# Design review: a minibinder against a Lactobacillus TrmA family tRNA (uracil-5-)-methyltransferase

Target sequence, possibly a single domain of the enzyme: MNNFVTTNSDIEKVLFGVRDTLSELDVSVYDPDTNTGFVRDIDVRRSETNDGMIITLVTHNKDDVKLLELSGLITEKFHNVNGIVLNFKPHKTNEIFGKENIPVWGNDFIEDEINGVSFKILPKSFFQPNGGQLKTIVEKL

Starting binder sequence: EYGYPVMFLFNDGRSVIFYKDDYDENDDPLFSAALVYDPDGELIYYEDLEDISEDELEDYARKLLQ

In silico complex, binder last:
Amino acid sequence: MNNFVTTNSDIEKVLFGVRDTLSELDVSVYDPDTNTGFVRDIDVRRSETNDGMIITLVTHNKDDVKLLELSGLITEKFHNVNGIVLNFKPHKTNEIFGKENIPVWGNDFIEDEINGVSFKILPKSFFQPNGGQLKTIVEKL
Amino acid sequence: EYGYPVMFLFNDGRSVIFYKDDYDENDDPLFSAALVYDPDGELIYYEDLEDISEDELEDYARKLLQ
């Protein structure tokens, strides 16, 4: 009971908002059994400084005919979304994210501040210099 | 950044959210809860996890929906 996670966080509101919009537009969900469909999963990152968000759709393909309409509906519903990106993952791997992020709408980053220093934080991607690891890329401004 | 959820989508309209609790000694995330939602967004199943790793999530989510 005390280990249950129930939350009304702004991140969950956006996750469900995106999911509902995908369903409304009939955007396909990836099916590993048939190797068909488009969206695998949804990731949302929020700035702790300004509450701006970046949405990452982990997808089987680099594009879908509904993307422009999808981004429009999402950005109408959520005014604090700074950007929407695709994370292209064509193959099943041990990681959630693929290697390539493709911008869809807005910025491919959020800004945050740590100890008075501003950083540009990019969406997650699979970074594999020597052994494969999930990385958040941070650029000092 | 705490409570970083990942949402997996499925063809029957259900979704599974995993919540990260901590990291192991290699800085890999460990997940401590799985929540299953129906197509209307209602929570239909909840399970505490014993800190499963990131590479187990997709298969675990598929098992939860069986």

All structures and effects on binding described here were computed predictions, not measurements.

## Design 1: M7→R

With M7→R in the binder, predicted binding worsened. M7, on the binder's first strand, had nestled against target L15, F16, R19 and I42 and shared a backbone hydrogen bond with I42. The arginine variant could not be placed reliably, probably because a positive charge suited neither the hydrophobic patch nor nearby target R19. The starting sequence remained the working design.

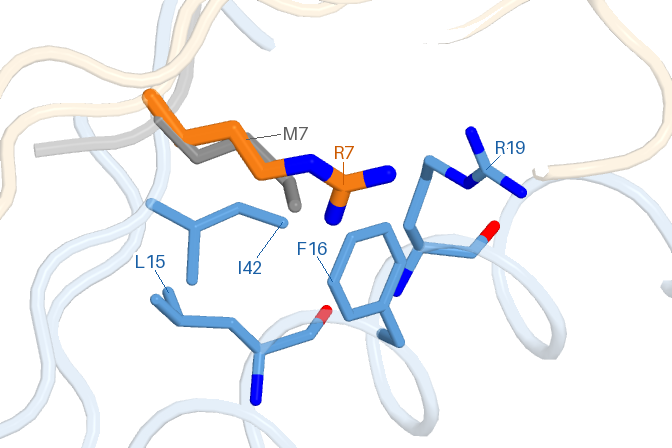
M7→R overlaid on the earlier pose, with the old side chain in gray, the new one in orange, and target L15, F16, R19 and I42 in blue. Only one of the repeated predictions is pictured each time, with dashes for its possible hydrogen bonds; only those that persist from model to model count as bonds in the text.

## Design 2: V6→I

V6→I gave a better predicted binder. On the first strand, valine had touched target I96, whereas isoleucine reached both I96 and D41. The extra carbon plausibly filled more space while keeping the branched shape that suits a strand. The backbone of binder G13 also gained a hydrogen bond to target R19. This became the working design.

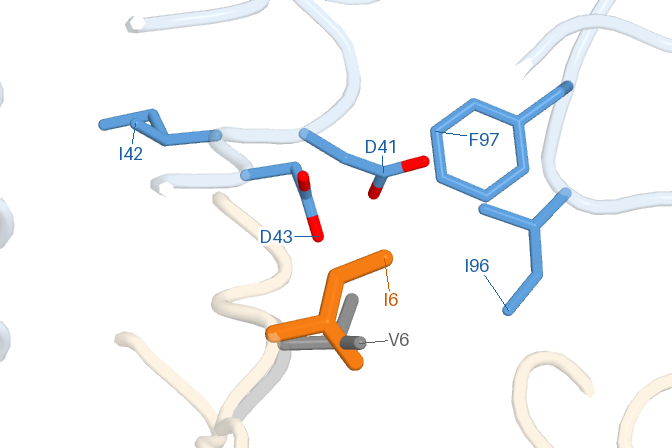
V6→I beside target D41, I42, D43, I96 and F97.

## Design 3: N11→M and E54→I

N11→M with E54→I was likely a setback. In the binder's loop, methionine lay against target V29 and D31 but lacked asparagine's hydrogen bond to D31. In its helix, isoleucine kept the contact with target I96 and added F97. Elsewhere, binder I6 lost target I96, and binder G13 lost its bond to target R19. The added hydrophobic contact apparently did not repay these losses, though neither replacement could be blamed alone. Both were dropped.

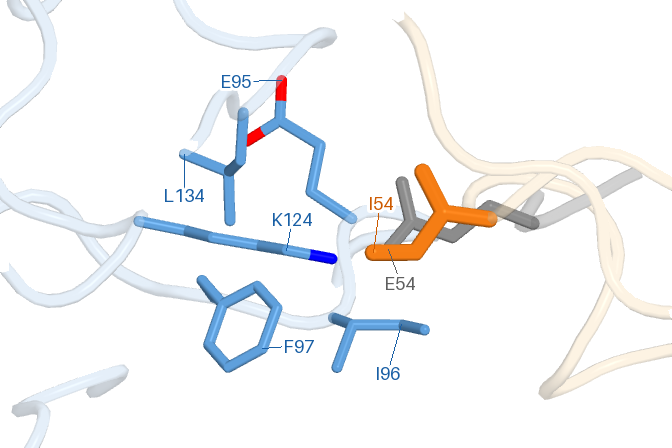
E54→I beside target E95, I96, F97, K124 and L134.

## Design 4: N11→Q and Y46→R

N11→Q and Y46→R made the binder bind the target better in the prediction. Glutamine, longer than asparagine but still polar, traded the hydrogen bond to target D31 for one to the backbone of V29, and rested against both residues. Binder position 46, on the fourth strand, had no lasting target contact before or after, while binder E54 gained a salt bridge with target K124. The credit could not be divided, and both replacements entered the working design.

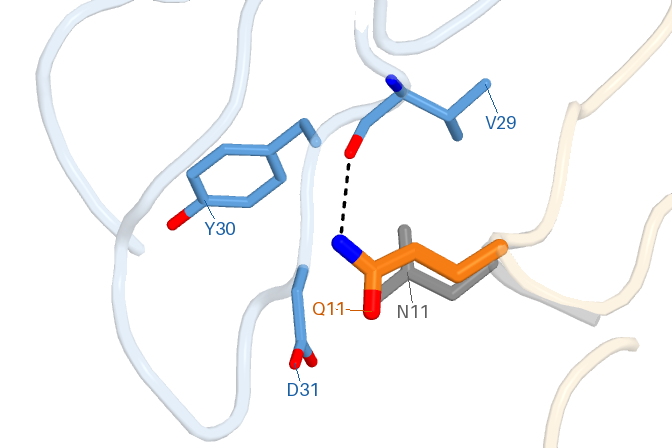
N11→Q beside target V29, Y30 and D31.

## Design 5: M7→F and Q11→N

Swapping in M7→F and Q11→N left a much weaker predicted binder. No dependable bound arrangement emerged, so the new contacts were unknown. A rigid ring may have fitted poorly where flexible methionine had lain among target L15, F16, R19 and I42. The variant also gave up the glutamine that had bonded to target V29, so either change could have contributed. Neither was kept.

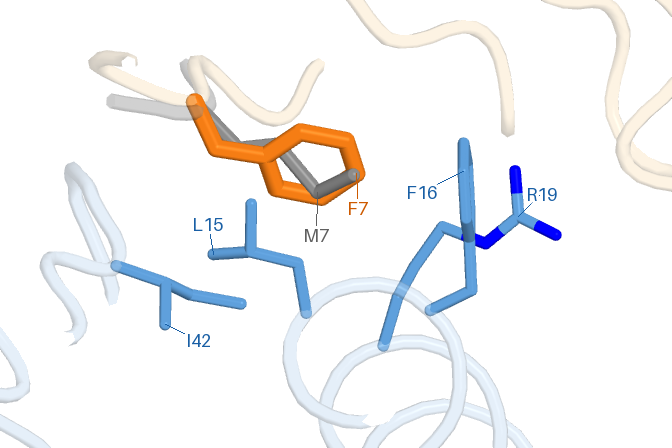
M7→F with target L15, F16, R19 and I42.

## Design 6: F8→Y and Y19→L

With F8→Y and Y19→L, modelled binding worsened. On the binder's first strand, tyrosine kept phenylalanine's contact with target D41 but not with I96. On the second strand, leucine touched target T6, abandoning the packing and hydrogen bond that Y19 had made with target E12. The salt bridge from binder E54 to target K124 also disappeared. Any of these losses might have mattered, and the working design was unchanged.

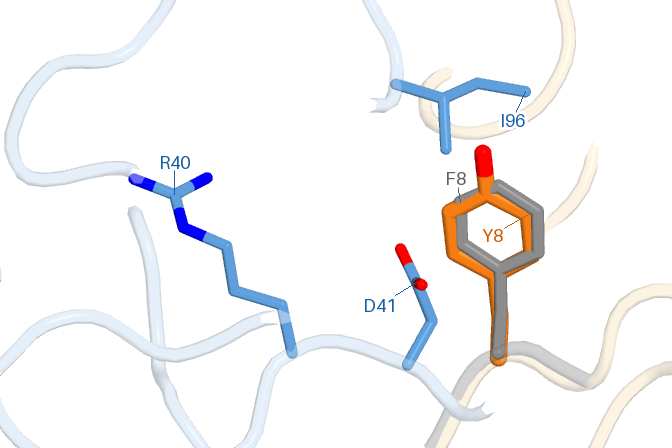
F8→Y beside target R40, D41 and I96.

## Design 7: S15→H and Y19→D

S15→H and Y19→D produced a far worse predicted binder. These second-strand positions had donated or accepted hydrogen bonds, S15 with target R19 and Y19 with target E12, and the variant's placement was too uncertain to read. Aspartate may have been repelled by E12, or histidine may have crowded R19. Both replacements were discarded.

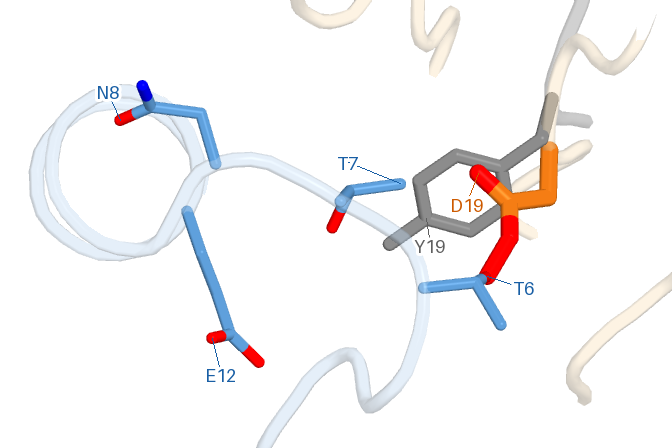
Y19→D with target T6, T7, N8 and E12.

## Design 8: F10→Y

F10→Y was likely an improvement. At this position on the binder's first strand, both rings merely grazed target V29, and the added hydroxyl showed no new bond to the target. The contacts did not explain the gain, but Y10 joined the working design.

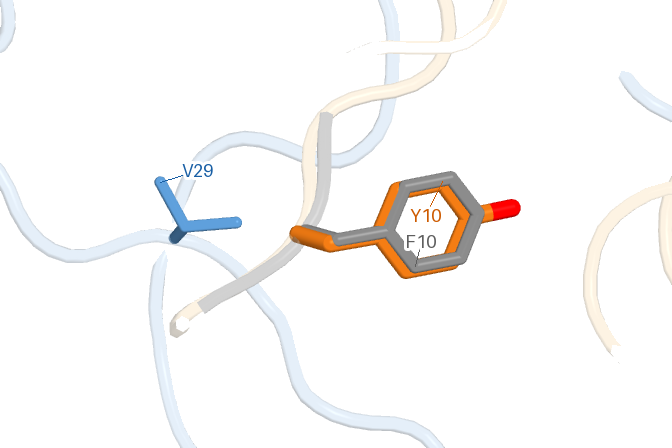
F10→Y beside target V29.

## Design 9: P5→A and S15→T

P5→A and S15→T were predicted to make the binder bind better. Proline had leaned on target I11 and L15, whereas alanine formed a backbone hydrogen bond with target V44. Threonine lost serine's hydrogen bond to target R19 and only brushed F16 and R19.

The binder also shifted. Its G3 paired with the backbone of target R46, its Y4 left target I11 and R46 to pack against and hydrogen-bond with D43, and its I6 lost target I96. Proline has no backbone NH, so removing it plausibly let the strand pairing extend. Both replacements were carried forward.

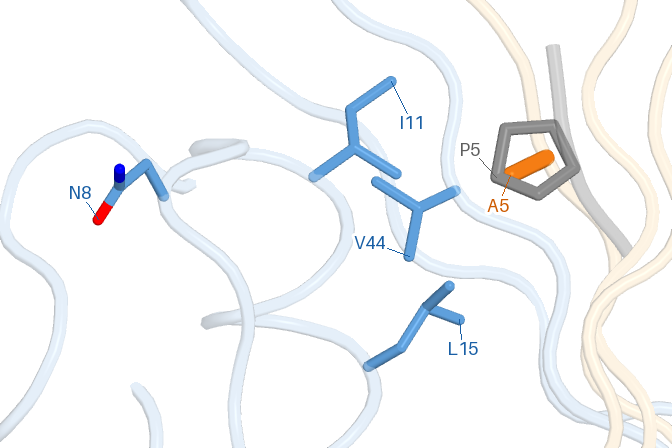
P5→A beside target N8, I11, L15 and V44.

## Design 10: Y19→H

Swapping in Y19→H left an about equally good predicted binder. Tyrosine by then only skimmed target S9, I11 and E12, while histidine touched and hydrogen-bonded to N8 and E12. Binder Y2 also picked up target R45 and I121. However, hydrogen bonds from binder L9 to target R40 and from binder Y23 to target R45 were lost, perhaps cancelling the gains. The working design kept Y19.

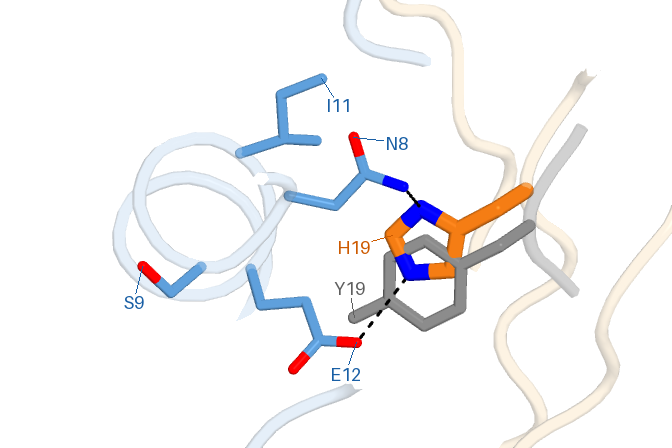
Y19→H beside target N8, S9, I11 and E12.

## Design 11: A5→P

A5→P was a predicted setback. Proline recovered its contacts with target I11 and L15 but gave up the backbone bond to V44. Binder G3 and Y4 lost their hydrogen bonds to target R46 and D43, and binder I17 lost target L15, although binder Q11 gained packing against target V29. Because T15 stayed in place, this reversal isolated position 5 and suggested that strand pairing was worth more than proline's packing. A5 was retained.

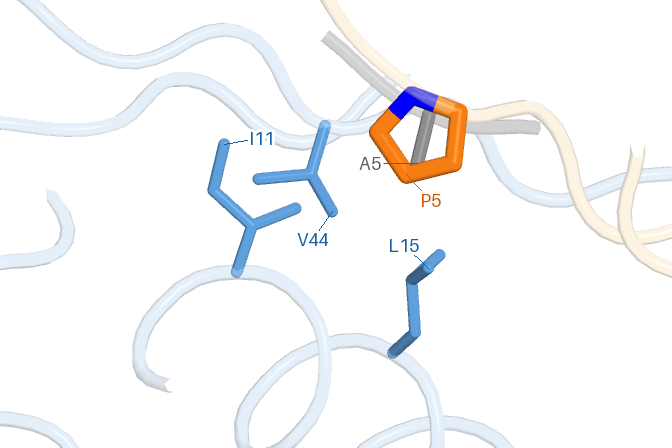
A5→P beside target I11, L15 and V44.

## Design 12: G3→F and A33→V

G3→F and A33→V yielded a better modelled binder. In the binder's N-terminal loop, phenylalanine preserved glycine's backbone bond with target R46 and added packing against R46 and E48, whose long side chains can offer a ring some nonpolar surface. Binder position 33, on the third strand, made no consistent target contact as either residue, and binder E54 gained packing against target K124. The ring was the more visible explanation, but it was not tested alone. Both replacements entered the working design.

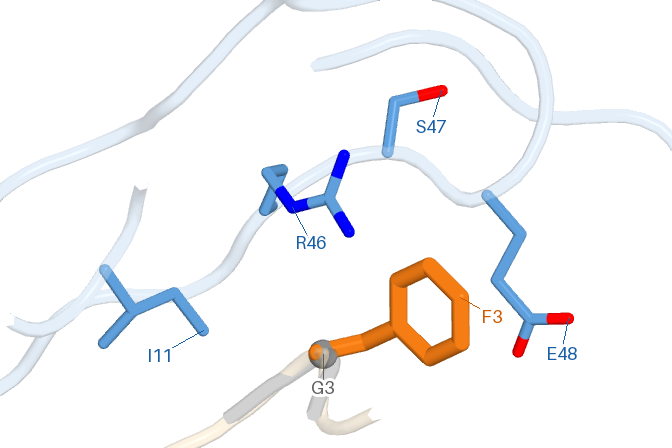
G3→F beside target I11, R46, S47 and E48.

## Design 13: E42→N

E42→N was likely a wash. Neither residue at this binder loop position held a persistent contact with the target, which probably explained why removing the charge mattered so little. The replacement was not adopted.

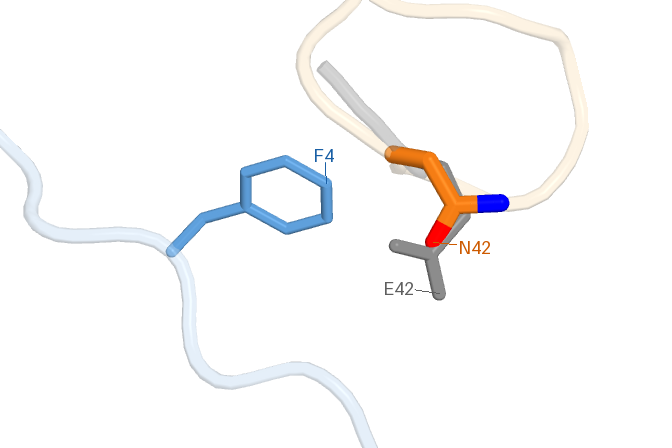
E42→N shown with target F4.

## Design 14: E1→D and L57→N

E1→D and L57→N made the binder bind far worse in the prediction. The shorter aspartate lost the salt bridge with target R46, and asparagine in the binder's helix scarcely reached target I96, against which leucine had rested. Binder E54 lost its packing with target I96 and F97, and binder F3 moved its packing from target R46 to R45. A polar residue at position 57 may have loosened the helix from this hydrophobic patch. Both replacements were rejected.

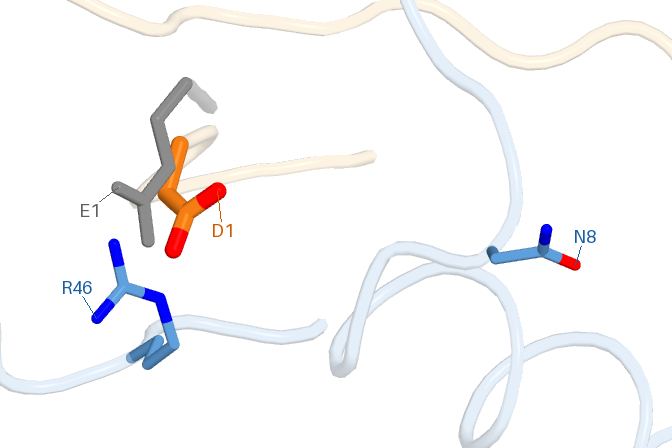
E1→D beside target N8 and R46.

## Design 15: E1→Q and D28→N

Swapping in E1→Q and D28→N left expected binding about the same. Glutamine gave up the salt bridge with target R46 and found no stable partner. On the binder's third strand, D28 had lightly touched target L134, and asparagine made similarly faint contact with Q133 and L134. Binder E54 lost its packing against target K124. The terminal salt bridge thus seemed dispensable, which pointed toward L57→N as the costlier part of design 14 without proving it. The working design stood.

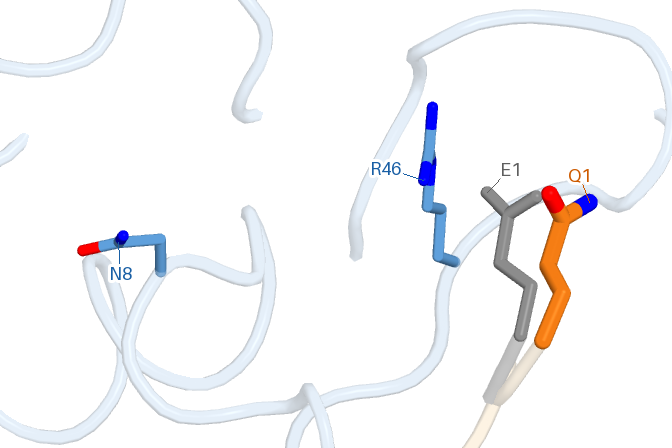
E1→Q beside target N8 and R46.

## Design 16: M7→L and Q11→N

With M7→L and Q11→N, computed binding worsened sharply. Leucine kept target L15, R19 and I42, including the backbone bond, but no longer reached F16. Asparagine hydrogen-bonded to target D31 instead of the V29 backbone. Binder T15 gained packing against target R19, while binder Y2 lost a backbone bond to target N8. Shorter reach at either position might have been responsible, and neither replacement was kept.

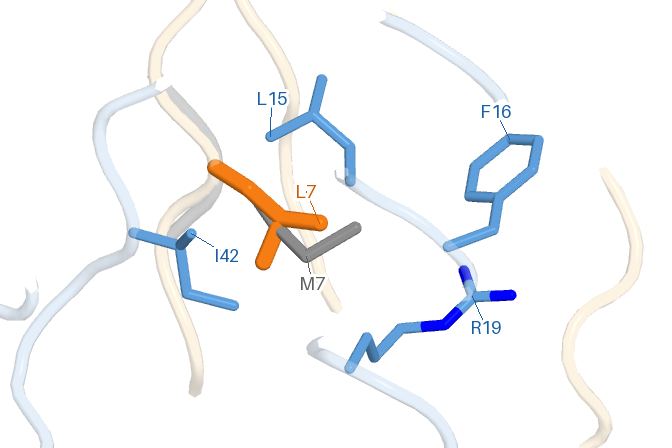
M7→L beside target L15, F16, R19 and I42.

## The final design and what the target favored

The best overall was design 12: EYFYAIMFLYQDGRTVIFYKDDYDENDDPLFSVALVYDPDGELIYREDLEDISEDELEDYARKLLQ

It carried G3→F, P5→A, V6→I, F10→Y, N11→Q, S15→T, A33→V and Y46→R. It was predicted to bind far better than the starting sequence, with a confidently modelled interface.

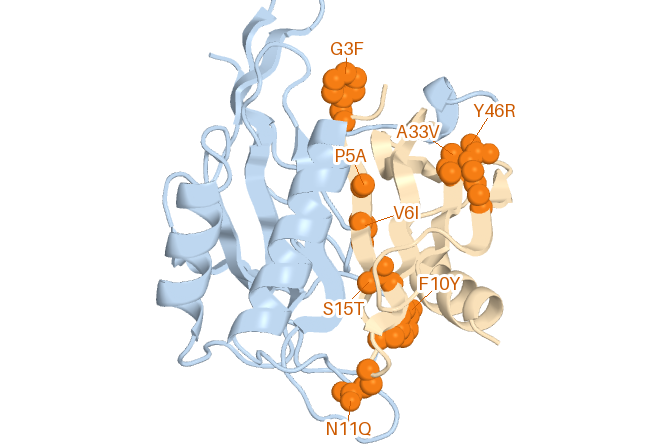
The final complex, with the target in pale blue, the binder in pale orange and side chains that differ from the start as orange spheres.

The predictions favored a binder strand running along the target's, with backbone bonds from binder positions 3, 5, 7 and 9 to target R46, V44, I42 and R40. Binder M7 and L9 supplied the central hydrophobic side chains, flanked by I17 and Y37 against target F16. Single replacements supported alanine at binder position 5, isoleucine at 6 and, for unclear reasons, tyrosine at 10.

Around that core, the predictions favored an aromatic ring at binder position 3 and a glutamine at 11 that could reach the target V29 backbone. They also favored keeping binder F8 and L57 as hydrophobic partners for target I96, and binder E54 as an acid near target K124. All of these preferences rested on paired replacements.

The predictions argued against proline at binder position 5 and against replacing M7: arginine lost alone, while phenylalanine and leucine lost alongside Q11→N. Binder position 19 accepted tyrosine or histidine, whereas leucine and aspartate appeared only in losing pairs. The binder's charges at positions 1, 28 and 42 seemed to matter little.